The target is prefoldin subunit 3 from Babesia.

Target sequence: MLSKINLTIAMKLLEDVEKLIGDRDPVATTNVAKELLSKYRFIENSMNAKLTALLDKLPELKDAMHTLERLKNKVDSNDTSEIRTIFKVSDTLYSEAAIPCEGSVFLWLGANTMVEYPVGEAIDFLKEQYKTAQDSIESIKKELEWLRSQLTATEITVSRLHNYSVMKRAQEQDRKS

Starting minibinder: SERERLKAELLYQEAVEDYIDAFVEYEKAEQSGSPGAEEAERNMRRARREMRAARRALRELSQ

This is the structural model for those sequences.
């Protein structure tokens, strides 16, 4: 039953590589194990890339939320003074900028869409984005832990298949001598 | 029983293979921008749920 799962099951249930191979071609069996290992590594790389992107996003969201909280406090207290900051014009050129203390901001939503939000609503939107990113990071970390366990088991199986092939070659040499 | 644990291990490993294959198909569809990416994502999420359910069933038998 289920010819495609036989190698994975054998890795967990059988300690003897001879039983894993059985009547199968040893080269074909090794290739199936290597293919599975390649699939696990592909998924690991994809997950690591997503994790890195999300981890880079968190401080940007936090900085935006801090700035909006400052702006909201000024609006709530009728403080009309500007927020002065250093603005990056390019990698080597910076300029001072003054940000008007108004009750709304513009958020870039992607897909060439920029929307005006009241400051309080913008804060709520960024908090939601921050929570979504945190939840995704935690989910990916748990999946990576599971995936690393599968990777280790598969790497061990590939090594055992190699050692079996070396041992069988040595046994054949002894028989011929 | 040991027989029940071995049967649960077989079902779990089958579900793992299904999940891994569905994940690879989803990532390929996502990277190519294929129109089937949404269906591939649903298939991958379904396979993941089934794999997690099988893992849970195995843990309950392993004490």
């Amino acid at each position: 039953m289920l010819s495609k799962i036989n190698l994975t099951i054998a890795m967990k249930l059988l300690e003897d590589v001879e039983k894993l191979i059985g009547d199968r071609d040893p080269v074909a069996t090794t290739n199936v194990a290597k293919e599975l290992l390649s699939k696990y590594r592909f998924i690991e790389n994809s997950m690591n890339a997503k994790l890195t992107a999300l981890l880079d996003k968190l401080p940007e969201l936090k900085d935006a939320m801090h700035t909006l909280e400052r702006l909201k406090n000024k609006v709530d207290s009728n403080d009309t003074s500007e927020i002065r900051t250093i603005f990056k014009v390019s990698d080597t050129l910076y300029s001072e900028a003054a940000i008007p203390c108004e009750g709304s901001v513009f958020l870039w939503l992607g897909a060439n869409t920029m929307v005006e939000y009241p400051v309080g609503e913008a804060i709520d939107f960024l908090k939601e984005q921050y929570k979504t990113a945190q939840d995704s990071i935690e989910s990916i970390k748990k999946e990576l832990e599971w995936l690393r366990s599968q990777l280790t088991a598969t790497e061990i199986t590939v090594s055992r298949l190699h050692n079996y092939s070396v041992m069988k070659r040595a046994q054949e040499q002894d028989r011929k001598s | 029983s040991e027989r029940e644990r071995l049967k649960a291990e077989l079902l779990y490993q089958e579900a793992v293979e299904d999940y891994i294959d569905a994940f690879v198909e989803y990532e390929k569809a996502e990277q190519s921008g294929s129109p089937g990416a949404e269906e591939a994502e649903r298939n991958m999420r379904r396979a993941r749920r089934e794999m997690r359910a099988a893992r849970r069933a195995l843990r309950e038998l392993s004490q």

All structures and binding effects described here are computed predictions, not measurements.

The first candidate carries E17N in the binder's first helix, where E17 rests against target K4 and I5 and hydrogen-bonds to T8 and the I5 backbone. The substitution is predicted to impair binding, and the starting design remains the current lead. No reliable complex emerges, though asparagine may be too short and polar for this patch.

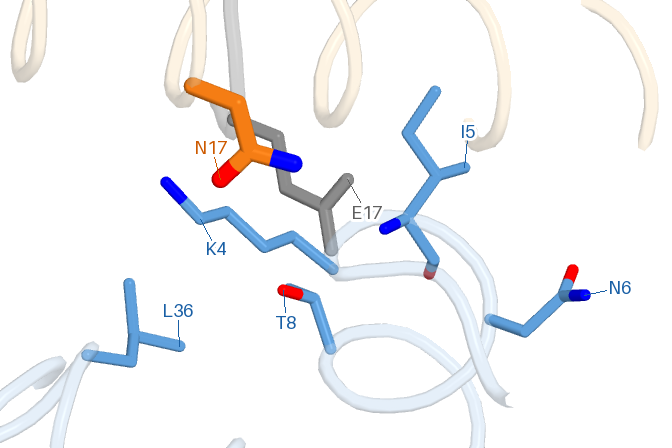
E17N beside target K4, I5 and T8, with the old side chain in gray, the new one in orange and target residues in blue. Dashes in these pictures mark polar contacts in a single prediction; the description keeps to bonds found in a majority of the models.

E17L is paired with E27G, which removes a first-helix glutamate that touches target F42, hydrogen-bonds to S46 and forms a salt bridge with K50. This candidate scores far above the starting design and becomes the current lead. L17 keeps the contacts with target K4 and I5 without the hydrogen bonds, G27 only grazes F42, and binder F23 now reaches S46. Nonpolar packing may suffice at position 17, but neither substitution can be credited alone.

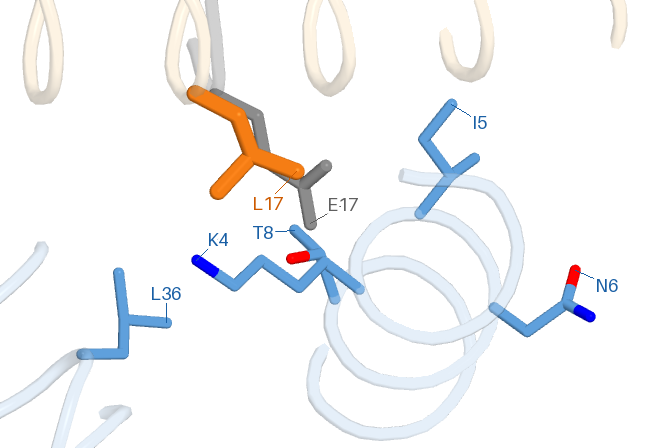
E17L near target K4, I5, T8 and L36.

The next candidate combines I20V, R55K and L61A. Binder I20, in the first helix, sits against target K39, Y40 and I43; in the second helix, R55 brushes target E143 and W146, while L61 has no lasting contact. The result is a much poorer predicted binder. It cannot be placed reliably on the target, leaving the cause unresolved.

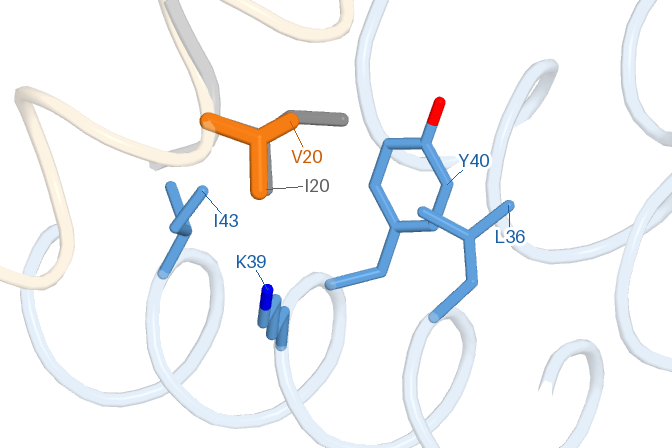
I20V overlaid on the earlier design's pose, with target K39, Y40 and I43.

L10F, Q13L and Q31M alter first-helix residues that touch target I9, T8 and, faintly, F42, respectively. Together they are predicted to impair binding severely. Losing two polar glutamines or adding bulk at position 10 could matter, but there is no dependable complex to show which.

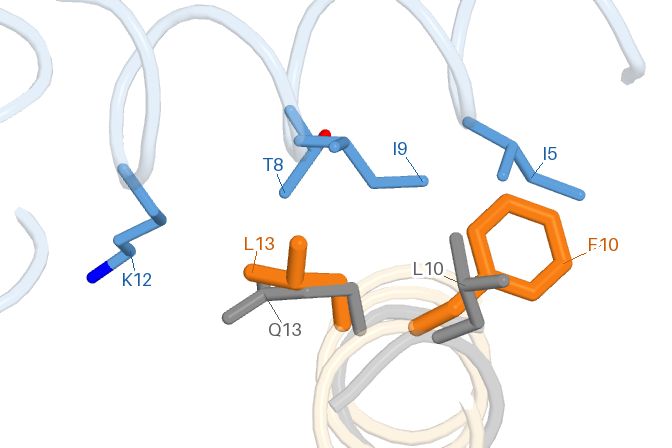
Q13L and L10F overlaid on the earlier design's pose, near target T8, I9 and K12.

On its own, I20V shortens the side chain facing target K39, Y40 and I43. The candidate scores about level with the current lead and is not kept. Valine, also branched and nonpolar, retains these partners, so the earlier loss probably involves R55K, L61A or the combination of changes.

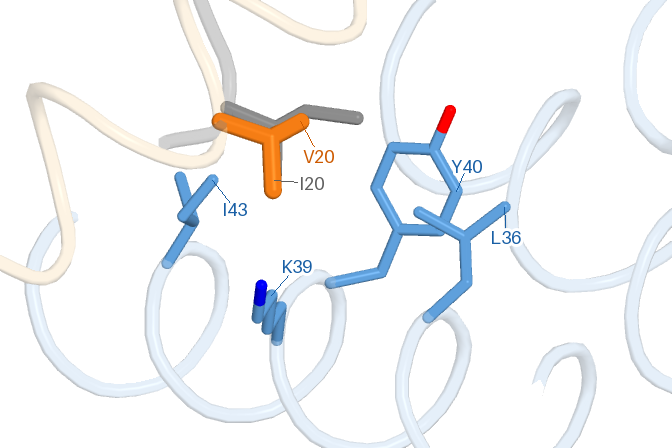
I20V facing target K39, Y40 and I43.

Another candidate joins L6V, L17E and F23L. In the first helix, L6 skims target L13, L17 meets K4 and I5, and F23 lies across I43, S46 and M47. It scores below the current lead. V6 makes no stable contact, E17 keeps only target K4, and L23 loses S46; binder E14 also leaves I5. Reduced packing at these sites may outweigh the contacts gained by binder I20, V24 and Q31.

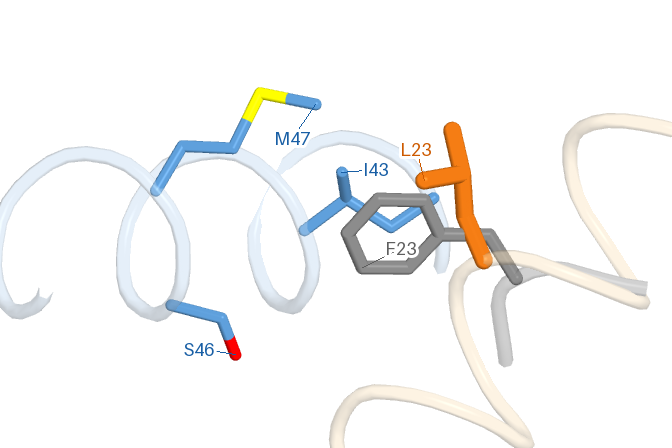
F23L beside target I43, S46 and M47.

K7L, F23K and E50W replace the same phenylalanine over target I43, S46 and M47, plus a residue in each binder helix with no regular target partner. Predicted binding is greatly impaired. Without a trustworthy bound arrangement, the loss cannot be assigned to any one substitution.

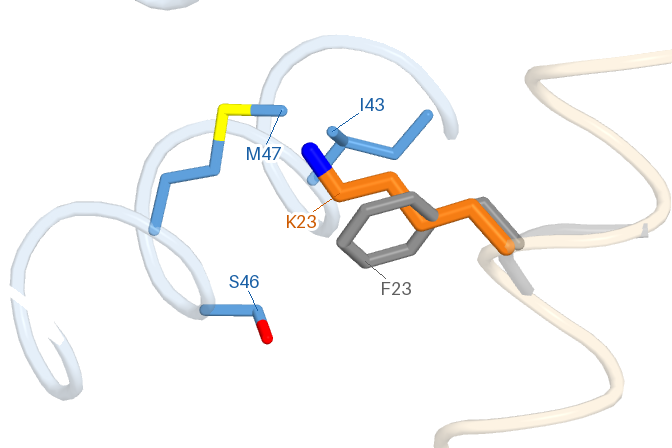
F23K overlaid on the earlier design's pose, with target I43, S46 and M47.

G27L adds a side chain where glycine scarcely reaches target F42. This is a better predicted binder and becomes the current lead. L27 lies against target F42, I43 and S46, and the binder shifts: I20 regains target W146 and V24 regains I43, while E14 and L17 give up their contacts in the target's K4–I5 segment. Covering the hydrophobic surface of F42 and I43 probably accounts for the gain.

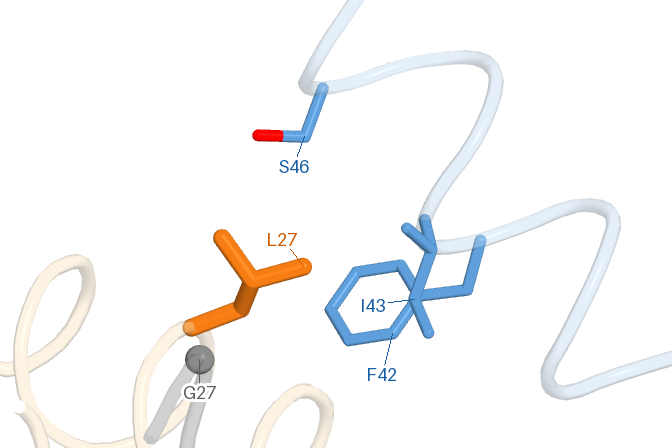
G27L beside target F42, I43 and S46.

I20W and R55Y introduce aromatic rings where I20 nestles among target K39, Y40, I43 and W146 and where R55 lightly touches W146. The pair scores far below the current lead, and its placement is uncertain. Tryptophan is plausibly too large for a site that accepts isoleucine or valine, although R55Y may contribute.

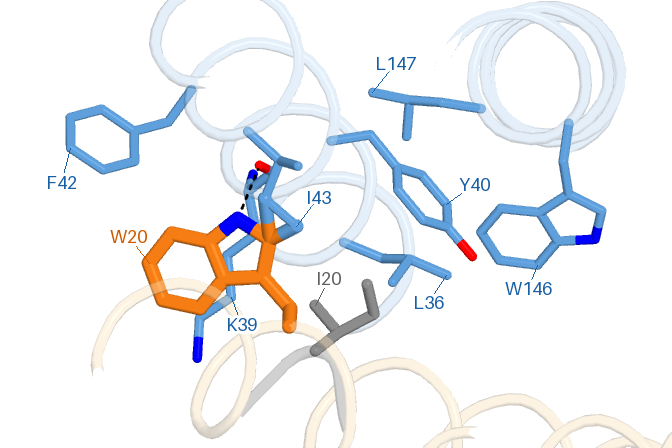
I20W among target K39, Y40, I43 and W146.

L6E, L10E and F23K are applied together. Neither leucine now contacts the target consistently, while F23 rests on target I43 and M47. The set is predicted to improve binding and is carried forward as the current lead. K23 keeps both partners and forms a salt bridge with target E143, which binder R52 relinquishes; E10 meets target N6, and E6 stays free. Lysine may suit this site because its hydrocarbon stem packs while its charged tip reaches the acid. F23K also appears in a much poorer candidate, however, so any benefit seems to depend on context, perhaps L27 or the accompanying substitutions.

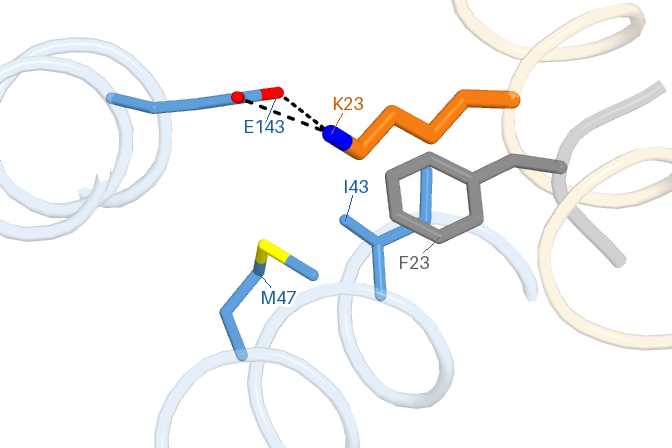
F23K with target I43, M47 and E143.

Q13T, I20S and Q31V change, respectively, a contact with target T8, the packing among K39, Y40, I43 and W146, and a hydrogen bond to S46. The candidate is a far poorer predicted binder, with no well-defined complex. A small polar serine would probably leave the hydrophobic site underfilled, but its effect is not isolated.

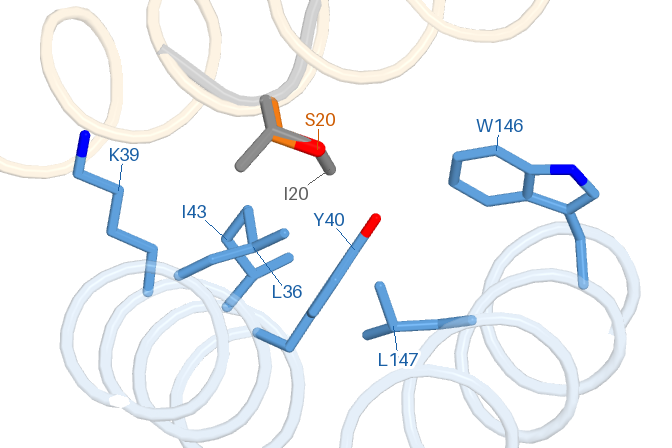
I20S overlaid on the earlier design's pose, among target K39, Y40, I43 and W146.

In the combination E6R, E9I and L27N, the original E6 has no steady partner, first-helix E9 lies against target T8 and K12, and L27 covers F42, I43 and S46. These substitutions are predicted to impair binding sharply. No reliable contacts can be read, but placing a polar amide on the nonpolar patch is a plausible cause.

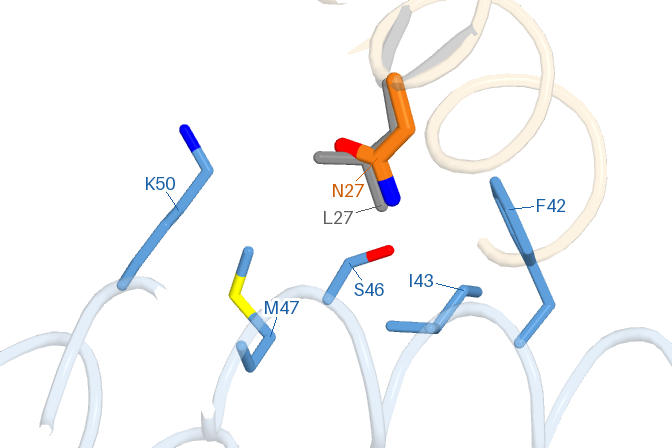
L27N overlaid on the earlier design's pose, near target F42, I43 and S46.

E9S alone trims the side chain that meets target T8 and K12. Predicted binding is essentially unchanged, and the current lead stands. S9 makes no lasting contact, suggesting that the glutamate's packing contributes little.

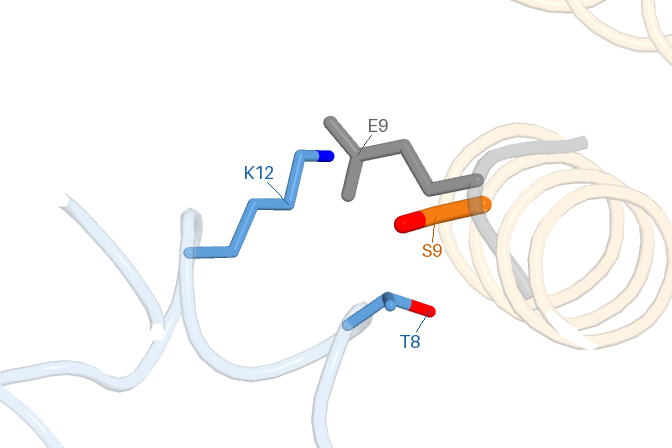
E9S near target T8 and K12.

E9I replaces that same contact with target T8 and K12, alongside Q31R at the hydrogen bond to S46. The candidate scores about the same as the current lead and is not adopted. I9 only skims its neighbours, and R31 leans on target F42. This tolerance points to L27N, or possibly E6R, in the earlier loss involving E9I.

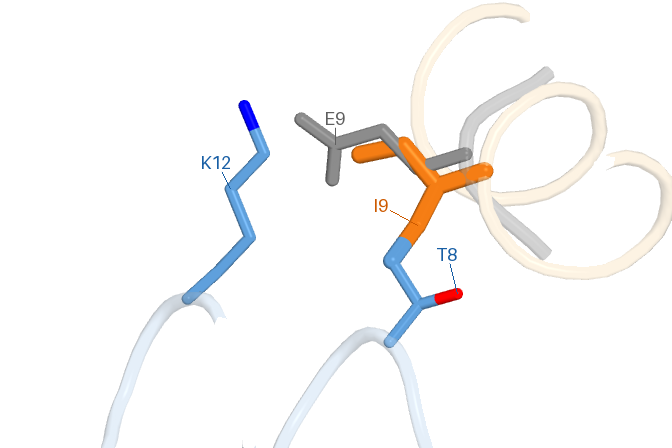
E9I beside target T8 and K12.

E10L is combined with Q31R, replacing residues that meet target N6 and S46, respectively. The result is a comparable predicted binder, so the current lead is retained. L10 touches target I9 and R31 touches F42, while binder E14 regains I5, L17 regains K4 and D21 forms a salt bridge with K4. These added contacts bring no evident predicted benefit.

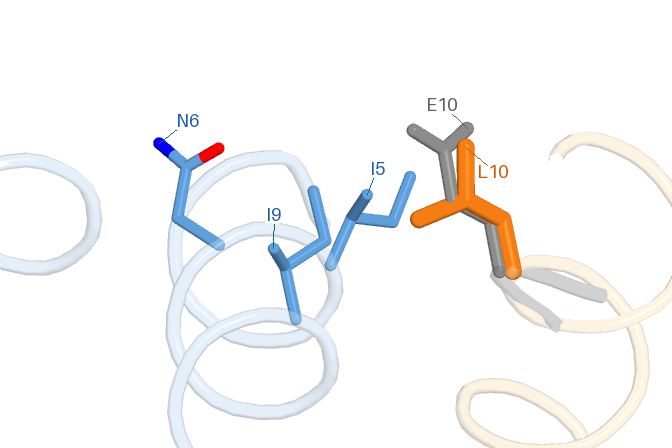
E10L near target I5, N6 and I9.

E38R reverses a charge on the second helix, at a position with no persistent target contact. It has little effect on predicted binding and is not kept. R38 also stays off the target, which probably explains the result, although binder Q13 and K23 lose their packing against T8 and E143, respectively.

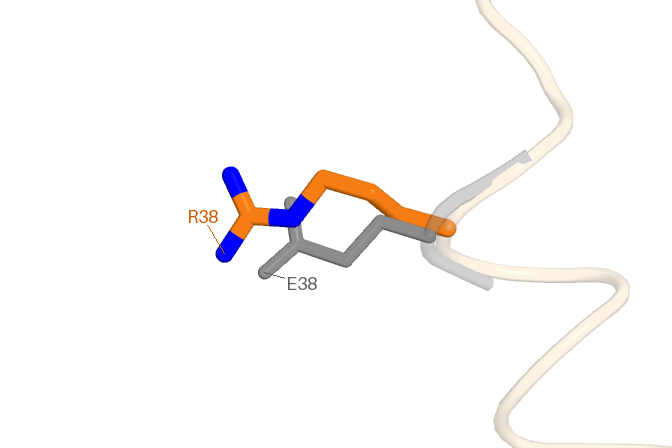
E38R, with no target residue close enough to be drawn.

E2R and E10H alter a first-helix residue outside the interface and the one touching target N6. This candidate scores on a par with the current lead, which stays in place. Neither new residue holds a target contact, suggesting that the N6 interaction is dispensable.

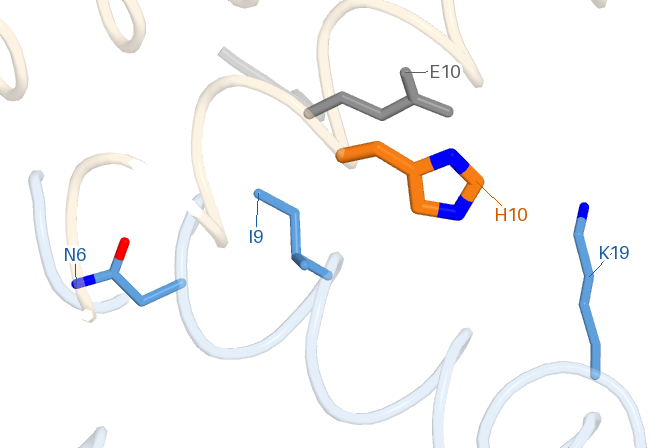
E10H with target N6, I9 and K19.

The best design overall carries L6E, L10E, E17L, F23K and E27L, the last reached by way of glycine. It is a far better predicted binder than the starting design, and its interface is modelled with confidence.

Final sequence: SEREREKAEELYQEAVLDYIDAKVEYLKAEQSGSPGAEEAERNMRRARREMRAARRALRELSQ

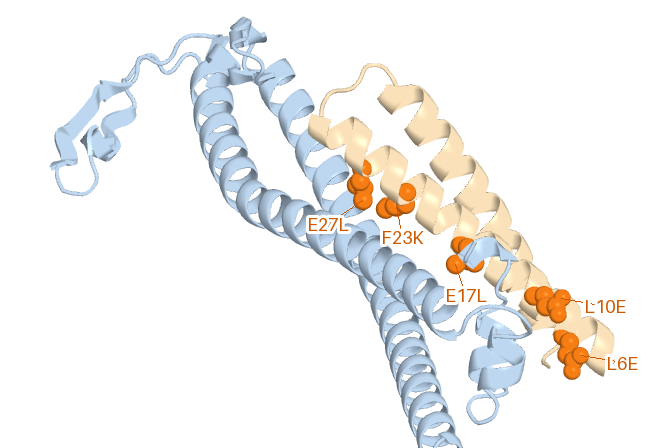
The final complex, with the target in pale blue, the binder in pale orange and side chains that differ from the start as orange spheres.

The predictions favor a binder helix that lays nonpolar side chains along target Y40, F42, I43 and W146. Binder position 20 suits isoleucine or valine, and leucine at 27 gives the only gain traced to a single substitution. Binder V24 extends this surface, L17 meets target L36, and Y12, V16, Y19 and M51 surround target W146, although of these only position 17 is varied. Polar contacts line the edges: binder D21 pairs with target K39, E30 with K50, and Y19 and K23 with E143. Position 23 appears to suit a side chain long enough to cover target I43 and M47, with lysine favored in the final context. Binder positions 9, 10, 31 and 38 tolerate some change. The predictions argue against asparagine at 17 and, less certainly because the substitutions come in groups, against a very bulky or small polar residue at 20 and asparagine in place of leucine at 27.